User: A phenylalanine on a loop of my target, a winged helix family transcriptional regulator from Clostridia, lies against a 63-residue minibinder. What surrounds it?

Target: MRLYVYKLVTTFLYNGVKEVNIVAENKVELGGVLVDFSARRVFVGGEEIRLMPQEFNLLMVLIKYHDCALSREKLLQLAWGYTYAGDTRTVDVHIQKLRQKLGLEKTIQTVFKLGYRLNADI

Starting binder: SLEELRKKKKMLKILIKLLKKMVKEKEEEGNENGEIVARFSLSQAKKALKRTKKEIKEEEAKQ

Computed backbone of the complex, before any changes:
């Protein structure tokens, strides 16, 4: 069990019944990164890391489909939009930026000849 | 201890029920971000329960 789930459990036990508190935060923690979905901000060690809009969108898609390998084509469709006609190599560039900016080289895995997967356990 | 693991198991089952309700609520509200967070949390809680059940069986086997 990881830190954010542990915090949810602790908050639930300590405060009783307030389910709304958990959702109102709209935050996920993975691989040492805190992601704030409401503010569209990310933090590493308490320090905010600036992401471009499409970098954040790609991160959200990876979190939504955590532990699933997604093709570059599917990632492009989900993060850039259904009708986006851009080069799938754009996905590779953004993955590299996410890995570098957030220290997620182990968490965001390349699945050879298939695409990328966010391993939520690393 | 085995007692602590069993308490953790009970707590995780309660948390999973709560998270399932939250997923449904966020889905019905059309709250996409809230749904993503709740589904991620639910997935992690289910994994934690599976690990805890394994640990309980291992401790029981030592008896």
């Amino acid at each position: 069990m990881r830190l954010y789930v542990y915090k949810l459990v602790t908050t639930f036990l300590y405060n009783g019944v307030k389910e709304v508190n958990i959702v109102a935060e709209n935050k996920v923690e993975l691989g040492g990164v805190l992601v704030d979905f409401s503010a569209r901000r990310v933090f590493v060690g308490g320090e905010e890391i600036r992401l471009m809009p499409q970098e954040f969108n790609l991160l959200m898609v990876l979190i939504k489909y955590h532990d699933c390998a997604l093709s570059r084509e599917k990632l492009l469709q989900l993060a850039w939009g259904y009708t986006y006609a851009g080069d799938t190599r754009t996905v590779d560039v953004h993955i590299q930026k996410l890995r570098q900016k957030l220290g997620l080289e182990k968490t965001i895995q390349t699945v050879f000849k298939l695409g990328y997967r966010l391993n939520a356990d690393i | 201890s085995l007692e602590e693991l069993r308490k953790k198991k009970k707590m995780l089952k309660i948390l999973i029920k709560l998270l399932k309700k939250m997923v449904k609520e966020k889905e019905e509200e059309g709250n996409e971000n809230g749904e993503i967070v709740a589904r991620f949390s639910l997935s992690q809680a289910k994994k934690a329960l599976k690990r805890t059940k394994k640990e309980i069986k291992e401790e029981e086997a030592k008896q």

Expert: That is target F37, which meets N33, I36 and V37 of binder helix 2. Binder helix 1 rests on target V9, F12, L13 and V23. All structures and outcomes here come from computation, not measurement.

User: The first candidate swaps L to I at position 12, which grazes target V9, and Q to Y at 44, which touches target V5. Does it bind more or less avidly?

Expert: Far less avidly, the prediction suggests. No reliable pose emerges, so neither swap can be singled out. The starting design remains the current lead.

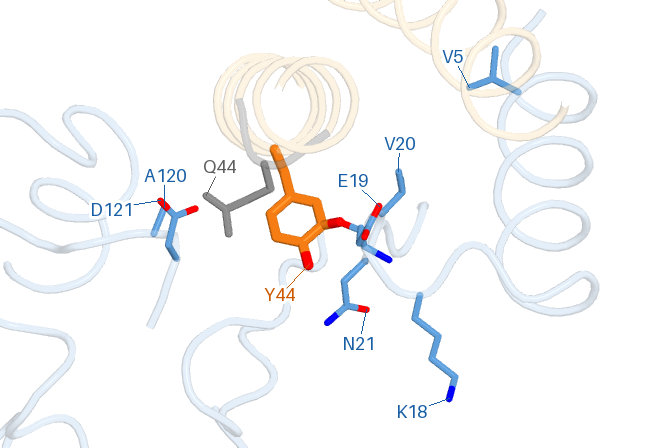
Q to Y at 44, old side chain gray and new orange, with target residues including V5 and E19 in blue. Each close-up shows one of several predicted models, with close polar atoms joined by dashes; the discussion ignores those that don't recur across predictions.

User: Take Q to K at 44, beside target V5, and K to H at 47, which salt-bridges target D67 and D121. I claim this binds better. Agree?

Expert: Agreed, it is predicted to bind better and becomes the current lead. K44 hydrogen-bonds to the backbone of target E29, while H47 hydrogen-bonds to target D67 and lies against A120 and D121. Both donors plausibly suit this oxygen-rich patch, though their contributions cannot be separated.

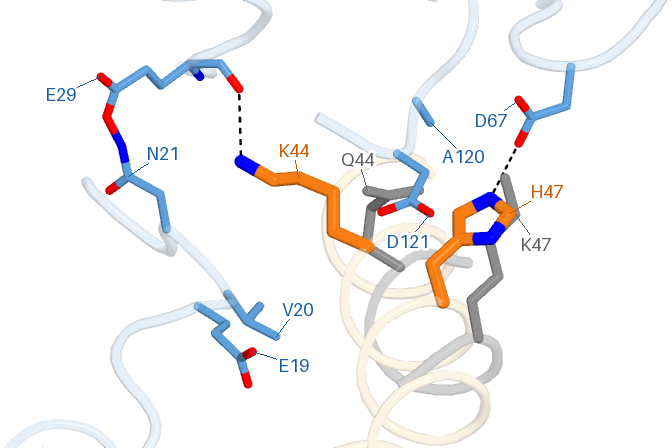
Q to K at 44 and K to H at 47, with target E29, D67 and D121.

User: Is G to Q at 34, where helix 2 skims target E25, a gain-of-binding swap?

Expert: No, predicted binding is neutral. Q34 only brushes target A24 and N26, and the pose shifts, breaking binder K8's salt bridge to target E19. The swap is dropped.

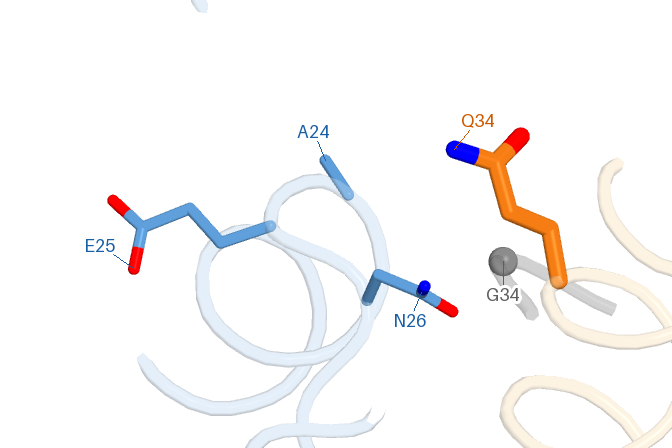
G to Q at 34, with target A24, E25 and N26.

User: Does G to Q at 34 compromise binding when joined by M to Q at 11, which rests on target F12 and N15?

Expert: No, the candidate matches the current lead in the model, without replacing it. In a shifted pose, Q11 meets target L13 and Q34 meets target N26. Binder K44 takes over from K8 in pairing with target E19, so gains may offset losses.

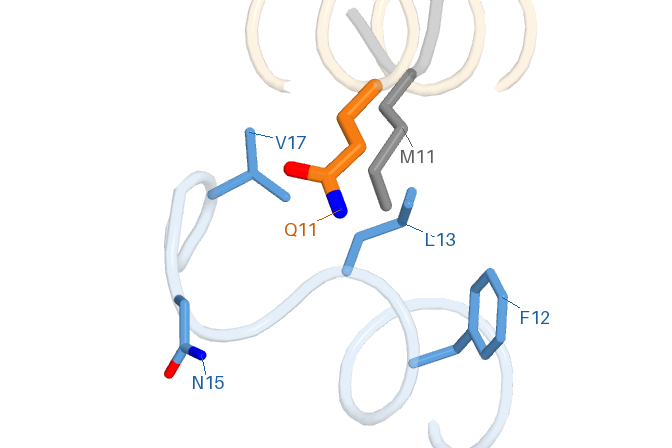
M to Q at 11, with target F12, L13 and N15.

User: Binder K8 and E25 form salt bridges with target E19 and R2, respectively. Should K to Y at 8 with E to M at 25 enhance or reduce affinity?

Expert: It is expected to do neither, so the current lead stays. The binder shifts, and neither new residue finds a lasting contact. These helix 1 salt bridges appear dispensable.

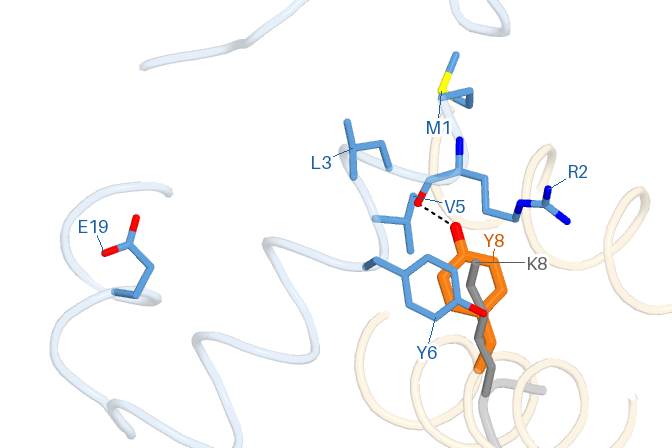
K to Y at 8, with target R2, Y6 and E19.

User: Binder L15 touches target F12, V20 and I22, and binder I36 touches target F37 and K64. After L to F at 15 and I to L at 36, is binding more or less avid?

Expert: Less avid, by prediction. F15 meets target V9, F12 and V20, and L36 adds target I63, but binder E32 loses its salt bridge to target K64. The new shapes may fit less comfortably despite remaining hydrophobic.

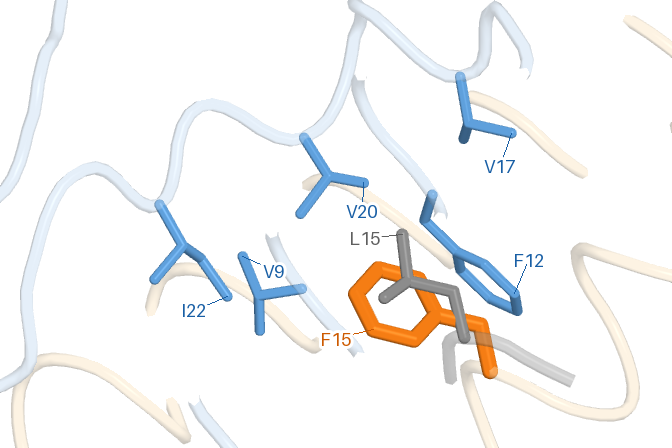
L to F at 15, with target V9, F12 and V20.

User: Suppose I claim better binding for E to D at 25, which pairs with target R2, plus I to V at 36, against target F37 and K64. Do you agree?

Expert: I disagree; computed binding is about equal, and neither swap is kept. D25 preserves the salt bridge, while V36 retains both neighbours and adds target I63. Shorter side chains of the same chemistry apparently suffice.

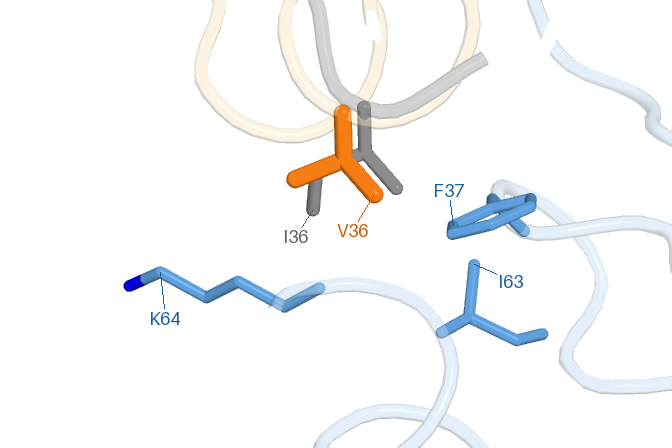
I to V at 36, with target F37, I63 and K64.

User: Binder M11 lies on target F12 and N15, and binder S43 hydrogen-bonds to target H66. Does M to N at 11 with S to Q at 43 count as a gain?

Expert: No, the predicted loss of binding is large. N11 only grazes target G16 and V17, and Q43 touches target H66 without the hydrogen bond. Glutamine may be too long for that bond, though lost packing at 11 could also matter.

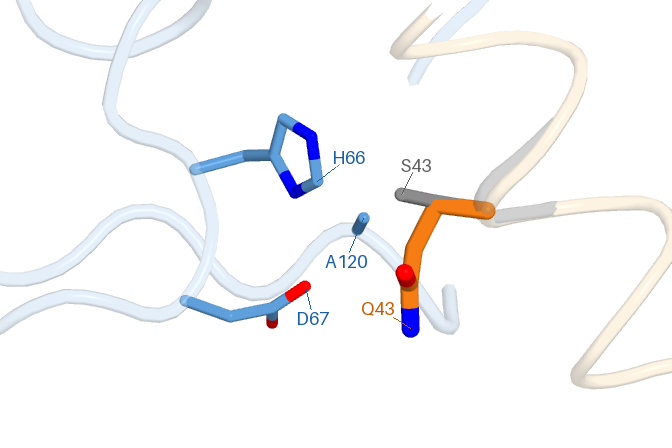
S to Q at 43, with target H66, D67 and A120.

User: Binder L12 contacts target V17, and binder S41 skims target V20 and I22. Does L to W at 12 with S to Y at 41 compromise binding?

Expert: No, modelled binding holds level. W12 meets target F12, while Y41 spreads over target E19, I22, V23 and V28 and hydrogen-bonds to the E29 backbone. However, the pose moves and binder I14 and L15 leave target F12, perhaps cancelling the benefit. The current lead stands.

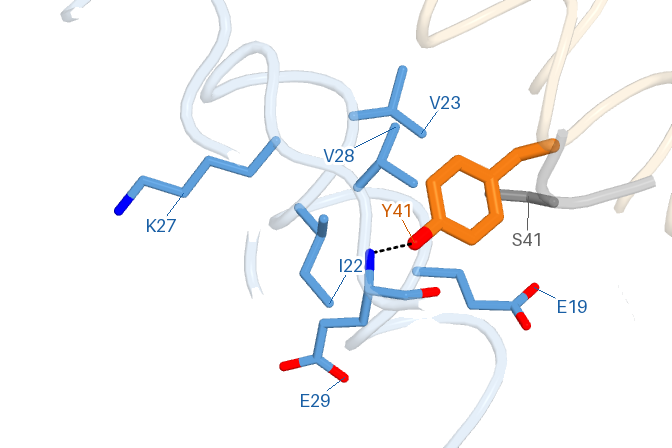
S to Y at 41, with target E19, I22, V23, V28 and E29.

User: Binder K8 pairs with target E19, and binder K44 bonds to the target E29 backbone. Is K to M at 8 with K to I at 44 affinity-enhancing or affinity-reducing?

Expert: It is expected to be strongly reducing, with no dependable pose. Since K8 is replaced harmlessly in an earlier candidate, suspicion falls on position 44, where isoleucine's side chain cannot donate a hydrogen bond.

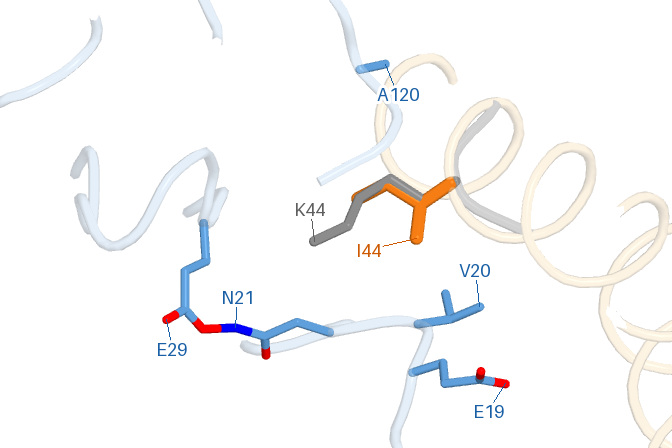
K to I at 44, overlaid on the current lead's pose, with target E19 and E29.

User: With only M to Q at 11, next to target F12 and N15, does the binder hold more or less avidly?

Expert: Apparently neither; predicted binding is unchanged, and methionine stays. Q11 still touches target F12, so glutamine may be long enough to stand in.

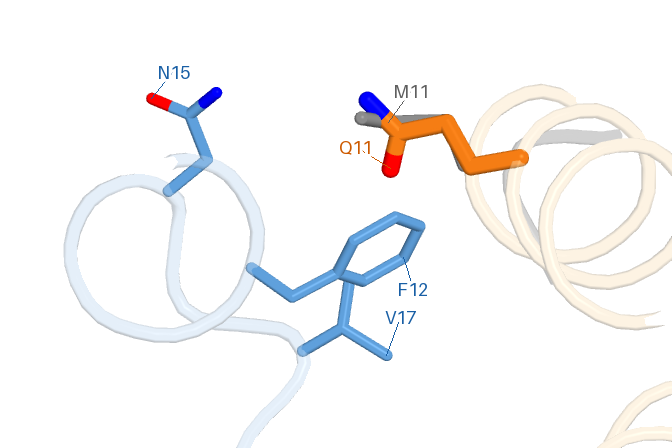
M to Q at 11, with target F12, N15 and V17.

User: Next is L to R at 18, which sits against target L8 and F12, with G to Q at 34, near target E25. Would you agree this is a better binder?

Expert: Yes, it is computed to bind better and becomes the current lead. The pose shifts: R18 lies on target V20, Q34 on target N26, and binder M22 gains target V20 and A24. Since Q34 alone is neutral, arginine probably matters, alone or in partnership, perhaps by reseating helix 1.

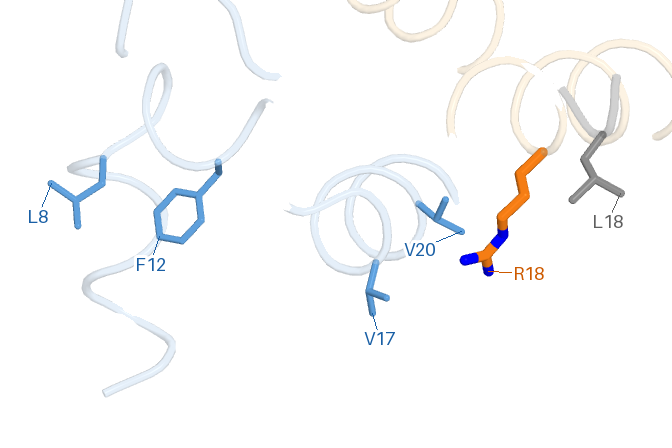
L to R at 18, with target L8, F12 and V20.

User: Binder V37 nestles among target V23, N26, K27, V28 and F37, and binder R51 salt-bridges target D121. Does V to E at 37 with R to H at 51 gain binding?

Expert: No, it loses heavily in the prediction and has no trustworthy pose. Burying a carboxylate in a largely nonpolar pocket is probably costly, and histidine may also forfeit the salt bridge.

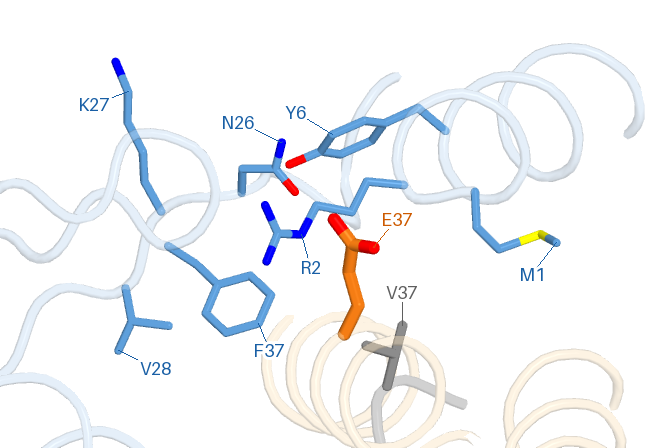
V to E at 37, with target N26, K27, V28 and F37.

User: Binder K8 now lacks a steady partner, while binder H47 bonds to target D67 and touches A120 and D121. Does K to V at 8 with H to Y at 47 compromise binding?

Expert: Yes, predicted binding suffers. V8 reaches target V9 and Y47 keeps histidine's partners, while binder M22 loses target A24. These contacts do not clearly explain the decline.

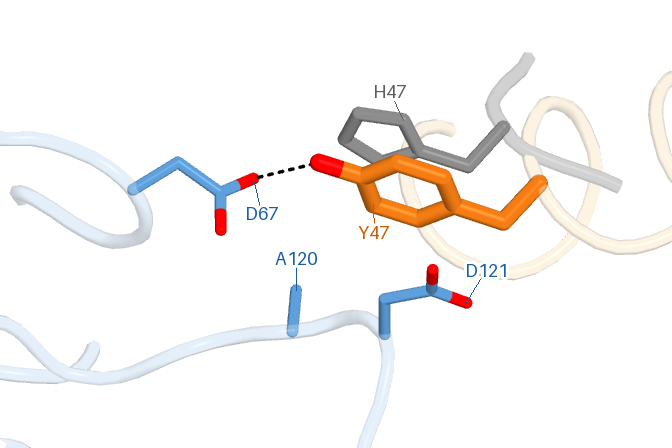
H to Y at 47, with target D67, A120 and D121.

User: In the current lead, M11 has no stable target contact. Would M to Q at 11 now raise or lower affinity?

Expert: Neither is expected. Q11 picks up target Y14, apparently to little effect, and is not carried forward.

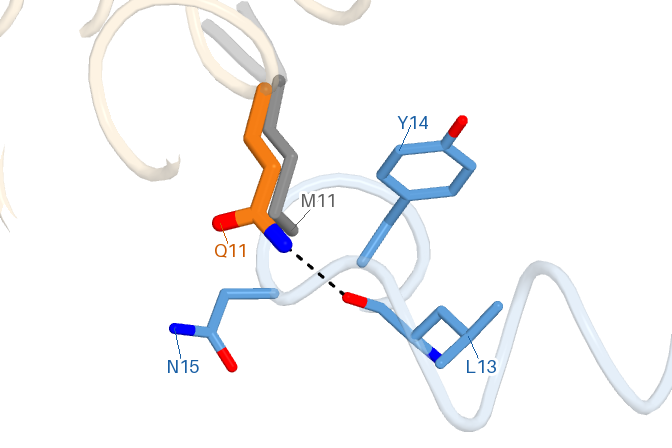
M to Q at 11, with target L13, Y14 and N15.

User: Binder I36 touches target F37, I63 and K64, and binder V37 fills the pocket by target V23 and V28. Is binding more or less avid after I to M at 36 and V to D at 37?

Expert: Much less avid, the model suggests, with no convincing placement. Both candidates with an acid at 37 fare badly, which points to buried charge, although each carries a second swap.

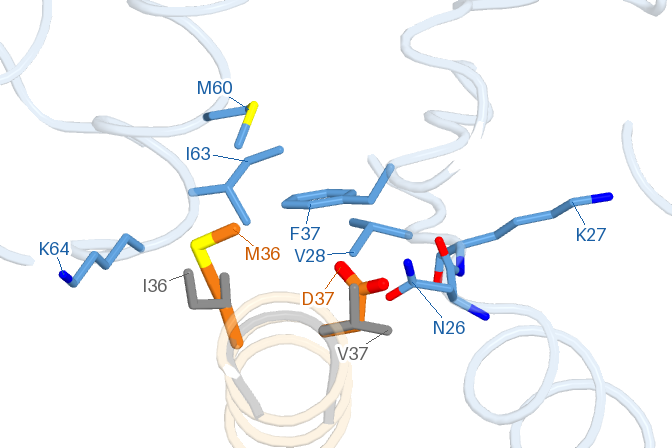
V to D at 37 and I to M at 36, overlaid on the current lead's pose, with target V28, F37, I63 and K64.

User: Binder E35, on helix 2, makes no lasting target contact. Claim: E to T at 35 improves binding. Agree or disagree?

Expert: Agree, predicted binding improves, making this the current lead. T35 has no steady partner either, although binder K7 gains target V9. The contacts offer no direct explanation.

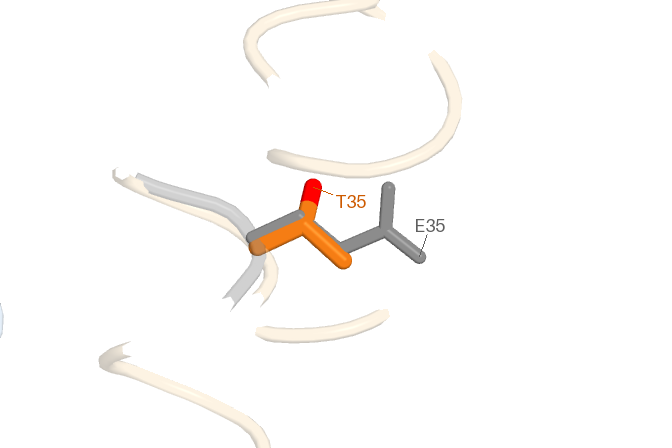
E to T at 35, with no target residue near enough to draw.

User: Binder E4 hydrogen-bonds to target Y4 and touches target L8, while binder L15 covers target G16. Is E to K at 4 with L to A at 15 a gain-of-binding candidate?

Expert: No, computed binding falls sharply. K4 finds no stable partner, A15 meets target L13, and the shifted binder loses its R18 contact with target V20. Losing the hydrogen bond, leucine's bulk or both may unseat helix 1.

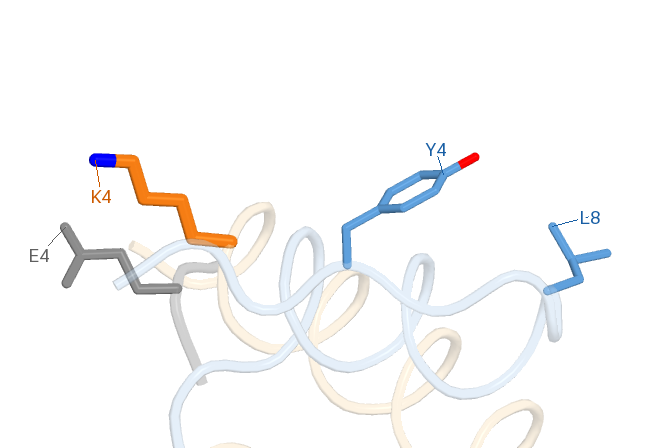
E to K at 4, with target Y4 and L8.

User: Which design is best overall?

Expert: The one carrying K44, H47, R18, Q34 and T35, which is predicted to bind far better than the start.

Its sequence: SLEELRKKKKMLKILIKRLKKMVKEKEEEGNENQTIVARFSLSKAKHALKRTKKEIKEEEAKQ

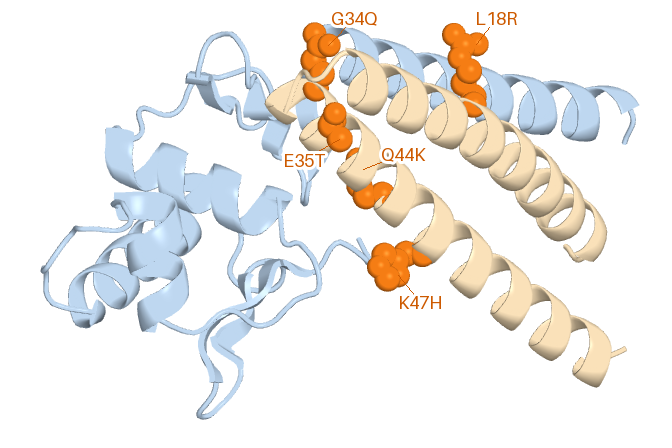
The final complex, target pale blue and binder pale orange, with side chains that differ from the start as orange spheres.

User: What does this target want from a binder?

Expert: The predictions favor a hydrophobic centre on helix 2: aliphatic residues at 36 and 37 against target F37, and binder F40, never swapped, among target V28, L30, I63 and L118.

Around it they favor matched polar groups. Binder E32 pairs with target K64, a small S43 with target H66, K44 with target E19 and the E29 backbone, H47 with target D67, and R51 with target D121. Threonine is preferred to glutamate at 35, for unclear reasons.

On helix 1 they favor E4 by target Y4, leucine at 15 over target G16, and the long R18 and M22 against target V20. Position 11 accepts methionine or glutamine.

They argue against acids at 37, hydrophobic or aromatic residues at 44, a longer side chain at 43, and resizing L15, though each warning rests on paired swaps.